# Substitutions in a nanobody designed against YbeY

The starting design is a 124-residue nanobody modelled with all three CDR loops against the rRNA maturation RNase YbeY from Candidatus Berkelbacteria.

Starting design: QVKLEESGGGLVQAGGSLRLSCAASERIRDLFSMAWFRQAPGAEREFVAVIGWILGNTYYADSVKGRFTISRDNAKVTVYLQMNNLKREDTAVYFCAVSTKPGWRIFPKDYAYWGQGTQVTVSS

Target: MIYWHNRTKYNLTQETKSKTGQISRALLADSKKHFIIDVSIVSRTEIKKLNQKYRQKDQATDVLSFSVFNNLSEIAKIDAPALLGEIVICADFVKIENDLTRLFEHGLNHLIGKHHQE

Folding the sequences together gives this model.
Amino acid sequence: MIYWHNRTKYNLTQETKSKTGQISRALLADSKKHFIIDVSIVSRTEIKKLNQKYRQKDQATDVLSFSVFNNLSEIAKIDAPALLGEIVICADFVKIENDLTRLFEHGLNHLIGKHHQE
Amino acid sequence: QVKLEESGGGLVQAGGSLRLSCAASERIRDLFSMAWFRQAPGAEREFVAVIGWILGNTYYADSVKGRFTISRDNAKVTVYLQMNNLKREDTAVYFCAVSTKPGWRIFPKDYAYWGQGTQVTVSS
């Protein structure tokens, strides 16, 4: 389950929500667990504040993720619906719909501890 | 040291409403989220609702979803819980808590600061 929080004027469409849902099901495959992913679309100013406060980097970035668990093995031990964490996407870095889905996938891979080549 | 003070508890008839407040005595460095938990007699402390401090995102336990609303006033370092359509199973001591860990959390062990609690009693 993906909870969307759009704090900007970015037009978040049902098609985008459907595509990110498909990506999440693919990456979390075979699980019947109710995974929860919190996604926020924010301004450059807002993501810079988060990056500075929680990562000690005084700059904007395209995506931040805040994991609850370290990896899928840890997640598999949870009996209740599992919050995987939060993905924060800066609207200024989203020029086309596919930019949003790519940033979402990148953030989700980080939440599940998947080693990445991005 | 940081103190969390809950208020707004009391006795209410089933179907009624209450509004809880929790104020921090001072600003909290590394505040990530504030939450409400509750504990019925003989039960473990259970998650009710949480709000992320910077962005204001919310999450609710299934048992209260649609009936309870968490909100905040960042300037006052205050969190609120509006409780509507109260049921007898909502009877508990309600605790305010602060997490200094990234993300919003649903487990008591992830919370660094706790209030002393406020009693909510729902009569039939």

Residues are numbered sequentially along each chain, not by an antibody scheme. Binder L31 and F32 in CDR1, with I54 in CDR2, sit against the target helix carrying L50 and Y54. Further along CDR2, binder L55, N57 and Y59 lie across the target's strands. From CDR3, P102 rests on target F66, and W104 reaches target I36, D38, L83 and E86. Nothing here is measured by experiment; all structures and binding effects are computed predictions.

1. Binder F32 rests its ring on target Y54. What happens when F32G removes the side chain? The variant ranks about level with the starting design, which remains the running best. Glycine makes no steady contact, binder L31 loses its hydrogen bond to target Y54, and L55 lets go of target R7, while binder I54 gains contact with target E86. These losses do not explain the unchanged rank, but the ring appears dispensable in this design.

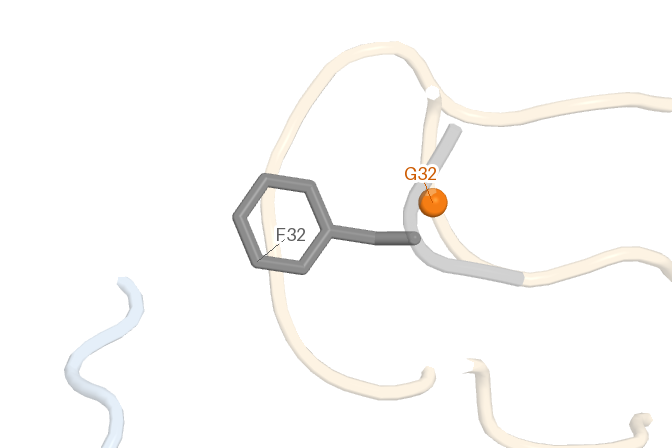
F32G is shown with the old binder laid onto the new pose, the old side chain gray and the new one orange; target residues, blue in close-ups, are too distant to draw here. These views use one predicted model apiece and draw its polar contacts as dashes; the discussion ignores those that don't recur across predictions.

2. Binder L31 makes a backbone hydrogen bond to target Y54. How does the shorter side chain of L31A fare? The calculation has no real preference, and leucine stays. Alanine has no lasting contact, and binder N57 loses its hydrogen bond to target H5. Neither bond seems to contribute much here.

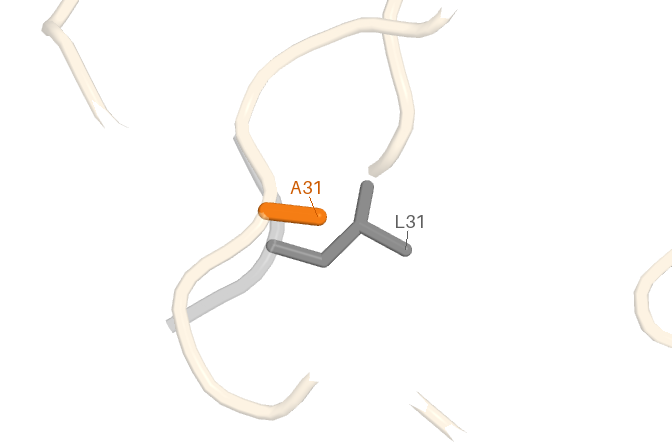
L31A is shown close up, with no target residue near enough to draw.

3. Binder I54 lies against target L50 and Y54, while I106 and F107 in CDR3 have no steady partners. What does I54D/I106A/F107I do? It ranks higher and becomes the running best, carrying all three substitutions forward. Binder D54 keeps the helix contacts, adding a salt bridge to target K53 and a hydrogen bond to target Y54. A106 has no steady contact, and I107 meets target I78. Binder L31 gains a backbone hydrogen bond to target K53 and R105 bonds to the backbone of target V68, while L55 leaves target V88. Pairing an acid with the helix's lysine plausibly explains the gain, although this variant cannot separate the three substitutions.

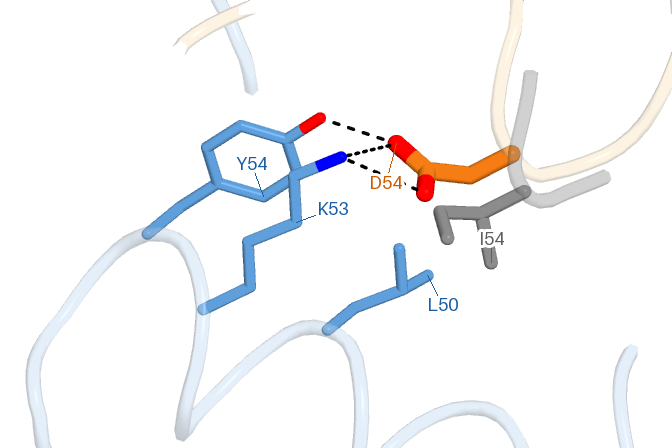
I54D is shown beside target L50, K53 and Y54.

4. In the running best, binder W104 hydrogen-bonds to target D38 and leans on D38 and L83. Where does W104L rank? It comes out about even and is not kept. The pose shifts, with leucine touching target L83 and E86 and making a backbone hydrogen bond to E86. Binder F32, P102 and I107 gain contacts with target K53, Y54 and E74, respectively, while binder D54 loses target Y54 and Y59 loses target Y3. Gains and losses may cancel, suggesting that this site does not require tryptophan.

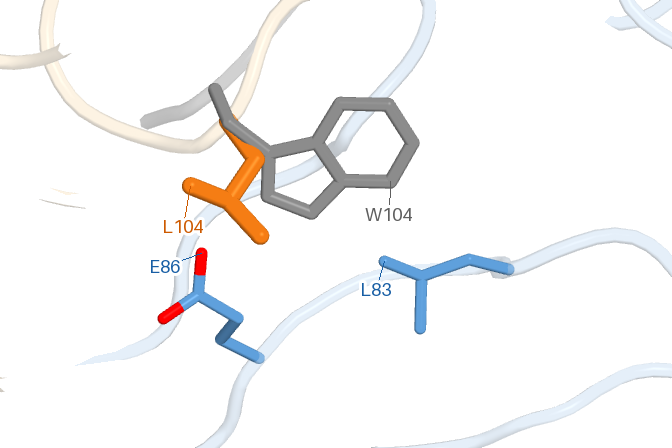
W104L is shown with target L83 and E86, the old binder laid onto the new pose.

5. Binder Y111 in CDR3 has no steady contact with the target. Does removing its hydroxyl through Y111F matter? The ranking is essentially unchanged, so tyrosine stays. Phenylalanine likewise finds no partner, although binder R105 loses its bond to the backbone of target V68. The hydroxyl probably matters little because it lies outside the interface.

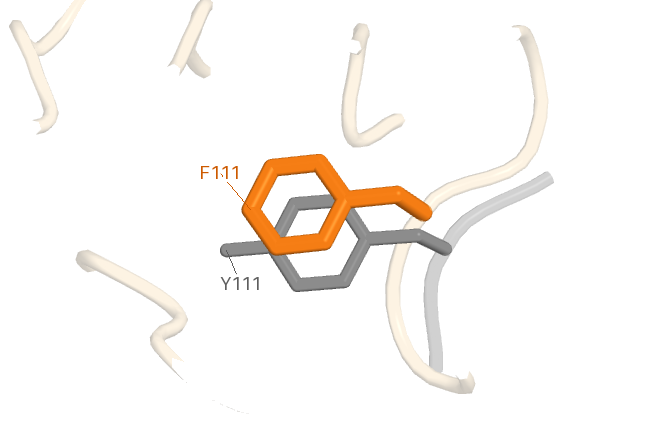
Y111F is shown with no target residue within drawing distance.

6. Binder N57 touches target H5 and hydrogen-bonds to H5 and S40. What follows from N57F? The variant scores below the running best and is dropped. The ring contacts target H5, S40 and E86 but cannot replace the hydrogen bonds, and binder Y59 loses target Y3. This polar stretch of sheet seems better matched by a small amide than by a bulky hydrophobic group.

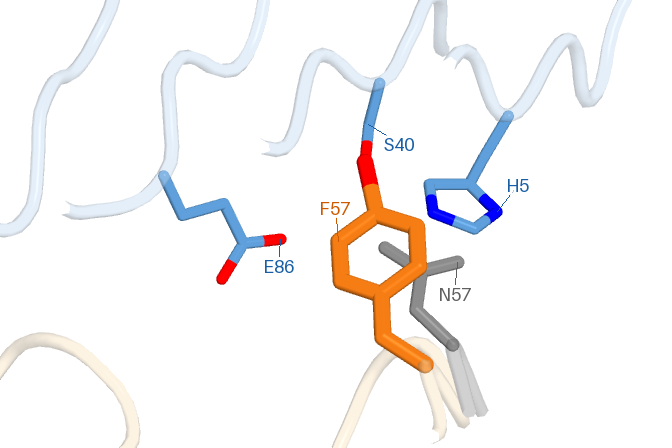
N57F is shown with target H5, S40 and E86.

7. Binder L31 has a backbone hydrogen bond to target K53, and F32 touches target Y54 and F66. Binder D54 lies along the helix, pairing with target K53 and hydrogen-bonding to target Y54. How does L31I/F32L/D54S compare? It brings a large predicted loss and is set aside. The binder cannot be placed reliably, so its new contacts are unknown. Losing the charge that pairs with K53 is a plausible cause, but the CDR1 substitutions may contribute.

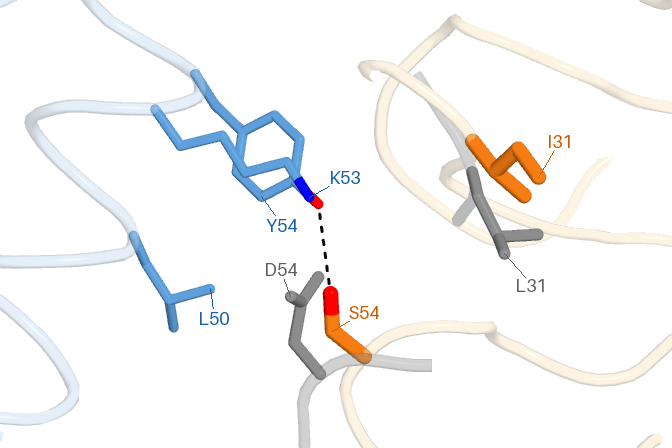
D54S and L31I are shown with target L50, K53 and Y54.

8. Binder W104 still sits against target D38 and L83, donating a hydrogen bond to D38. What is the effect of W104K? The calculation strongly favors it, and it becomes the running best. Lysine forms salt bridges with target D38 and E86, plus a backbone hydrogen bond to E86. Binder F32 gains target K53 and P102 gains target Y54, while binder D54 and Y59 lose their packing against target Y54 and Y3, respectively. Leucine at 104 produces the same backbone bond and many of the same surrounding changes without a gain, so the positive charge between the acids is the likely advantage.

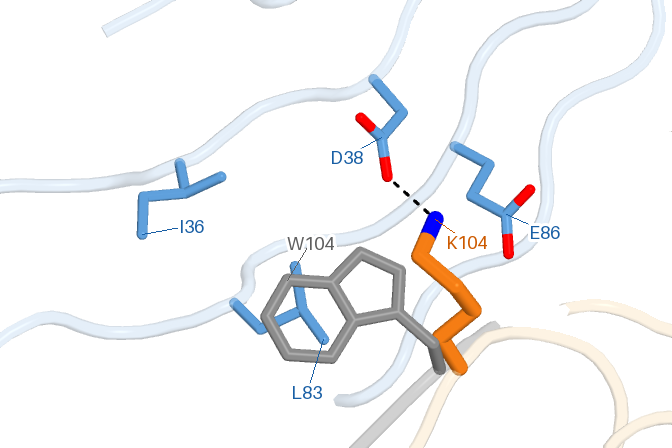
W104K is shown among target I36, D38, L83 and E86.

9. Binder P102 now nestles against target Y54 and F66. How does P102L fare? It ranks far worse, and proline is retained. Leucine touches the same aromatic residues, while binder D54 regains target Y54 and F32 loses target K53. These contacts hardly explain so large a drop. Proline's ring may hold CDR3 in a useful shape that a more flexible residue cannot maintain.

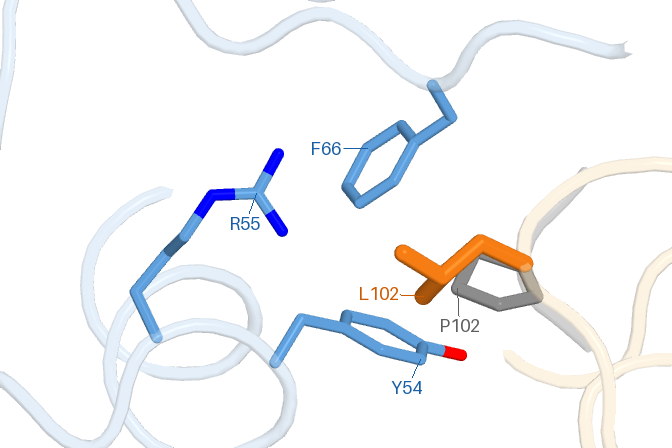
P102L is shown beside target Y54, R55 and F66.

10. Binder L55 fits against target R7, V42 and L50, with a backbone hydrogen bond to R7. What comes of L55V? The result is a large predicted loss, so leucine stays. Valine makes backbone hydrogen bonds to target H5 and R7 but loses the packing, and binder N57 loses its bond to target S40. Although also hydrophobic, valine is probably too short to reach the patch that leucine covers.

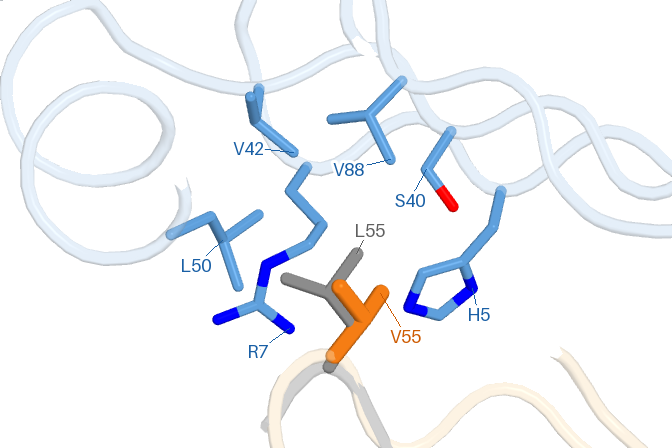
L55V is shown with target H5, R7, S40, V42, L50 and V88.

11. Binder D54 contacts target L50 and forms a salt bridge with target K53. Where does D54G stand? It scores far below the running best and is discarded. No dependable pose emerges. This single substitution shows that the design relies on position 54 in the calculation, probably through charge pairing and packing, though glycine may also loosen CDR2.

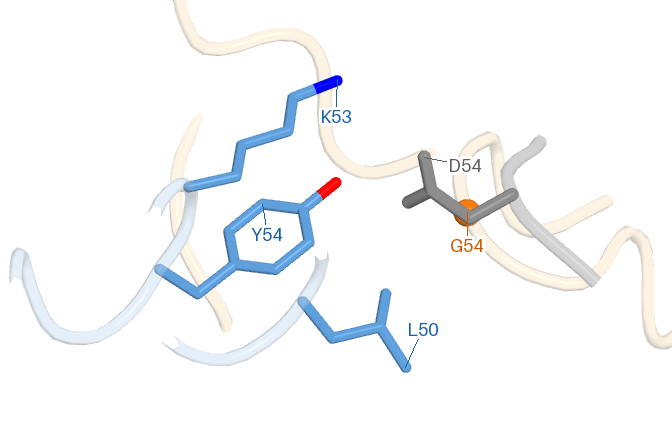
D54G is shown with target L50, K53 and Y54.

12. Binder K104 bridges target D38 and E86 and has a backbone hydrogen bond to E86. What does K104R, with the same charge, do? It is strongly disfavored by the calculation, and lysine stays. Arginine preserves these interactions and adds packing against D38, so the contacts do not account for the result. Its longer side chain and broad, flat tip may fit less comfortably between the acids.

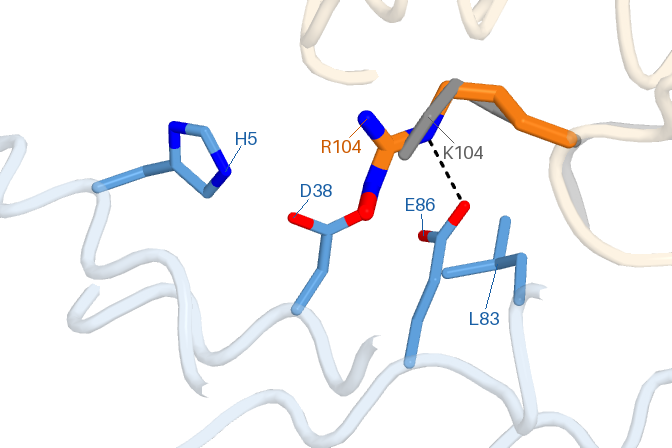
K104R is shown with target H5, D38, L83 and E86.

13. How does K104S fare, putting a small polar residue in place of the lysine that pairs with target D38 and E86? It ranks far lower and is not carried forward. The pose shifts, and serine only grazes target V68 and L83. Binder F32, Y59 and P102 lose target K53, I36 and Y54, respectively. Serine has neither the charge nor the reach for the salt bridges, and their loss may unsettle the wider interface.

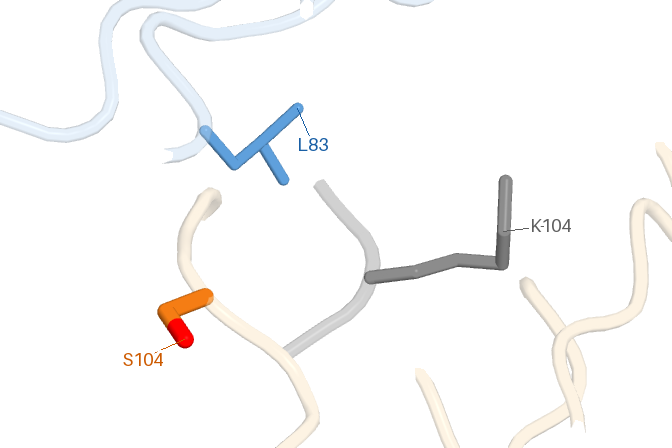
K104S is shown near target L83, with the old binder laid onto the new pose.

14. Binder D54 pairs with target K53, K104 pairs with target D38 and E86, and I107 now has no steady contact. What happens with D54Y/K104L/I107F? The calculation heavily disfavors it, leaving the running best in place. The binder's new tyrosine lies on target K49 and L50, L104 only brushes its surroundings, and F107 meets target F69 and I78. Binder L31 loses its bond to target K53, and L55 loses target V42. The new aromatic packing apparently cannot compensate for the missing salt bridges, though each substitution's share is unknown.

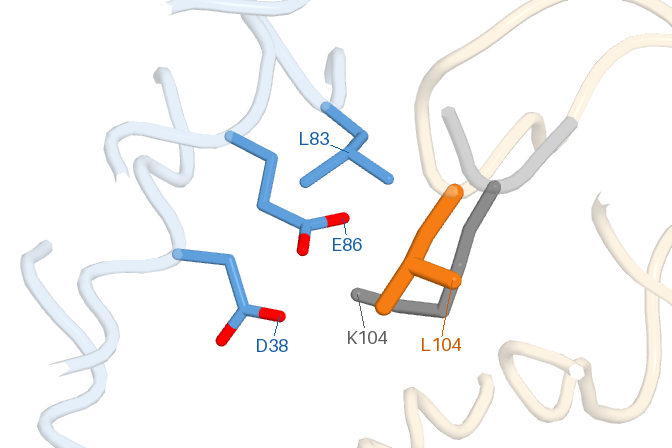
K104L is shown with target D38, L83 and E86.

15. Binder F32 rests on target K53 and Y54, D54 engages target L50 and K53, and G103 lightly touches target F66 and E86. How does F32H/D54N/G103P rank? It falls far below the running best and is dropped. Its pose is too uncertain to assign contacts. Asparagine resembles aspartate but lacks the charge, and proline may forbid a CDR3 shape that glycine allows. Either change, or the histidine, could be responsible.

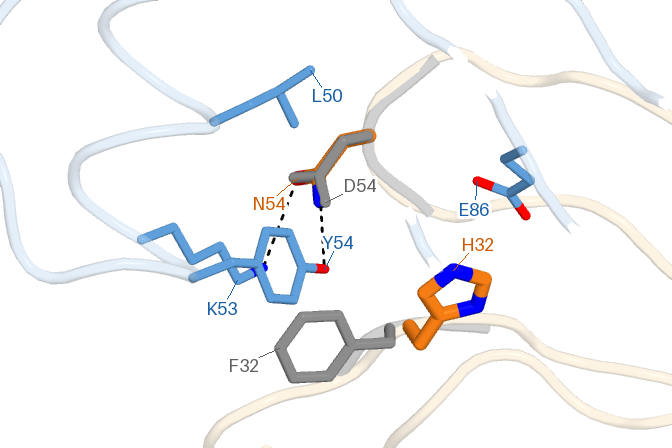
D54N and F32H are shown with target L50, K53, Y54 and E86.

16. Binder F32 contacts target K53 and Y54, Y59 covers target I36 and L83, and R105 lies against target V68. What does F32L/Y59I/R105K bring? The predicted loss is large, and none of the substitutions is kept. The model finds no trustworthy placement. Since binder D54 and K104 are both present, they appear insufficient without the surrounding packing, although no single substitution can be blamed.

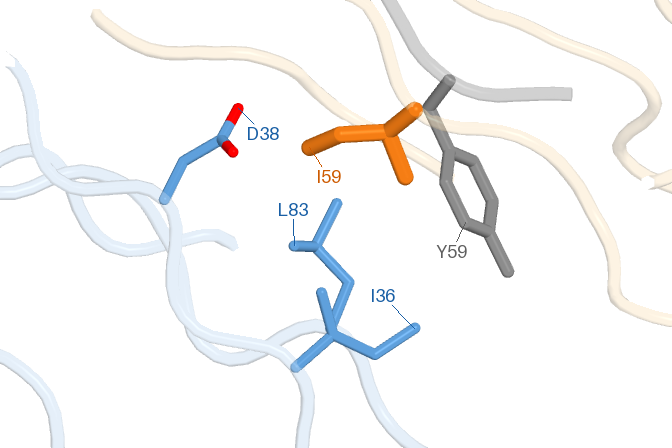
Y59I is shown beside target I36, D38 and L83.

The best design overall is variant 8, which carries I54D/W104K/I106A/F107I relative to the start. It ranks far better than the starting design, and its interface is predicted with confidence.

Final design: QVKLEESGGGLVQAGGSLRLSCAASERIRDLFSMAWFRQAPGAEREFVAVIGWDLGNTYYADSVKGRFTISRDNAKVTVYLQMNNLKREDTAVYFCAVSTKPGKRAIPKDYAYWGQGTQVTVSS

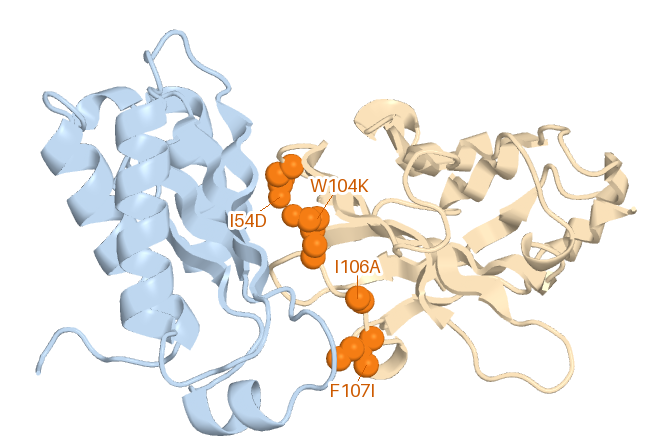
The whole final complex is shown with the target pale blue, the binder pale orange and the side chains that differ from the start as orange spheres.

Against this target, the predictions favor complementary charges supported by close packing. The clearest preference is lysine at binder position 104, between target D38 and E86, where tryptophan, serine and even arginine rank far lower. Aspartate is favored at binder position 54, facing target K53. Around these, the calculation prefers leucine at 55 to reach target V42 and L50, a small hydrogen-bonding asparagine at 57 beside target H5 and S40, and proline at 102 against target Y54 and F66.

Binder positions 31, 32 and 111 tolerate the single substitutions tried in earlier designs, while the separate roles of 59, 103 and 105 to 107 remain unresolved. The predictions argue against removing the charge at 54 or 104, shortening 55, placing a hydrophobic ring at 57 or giving up the proline at 102.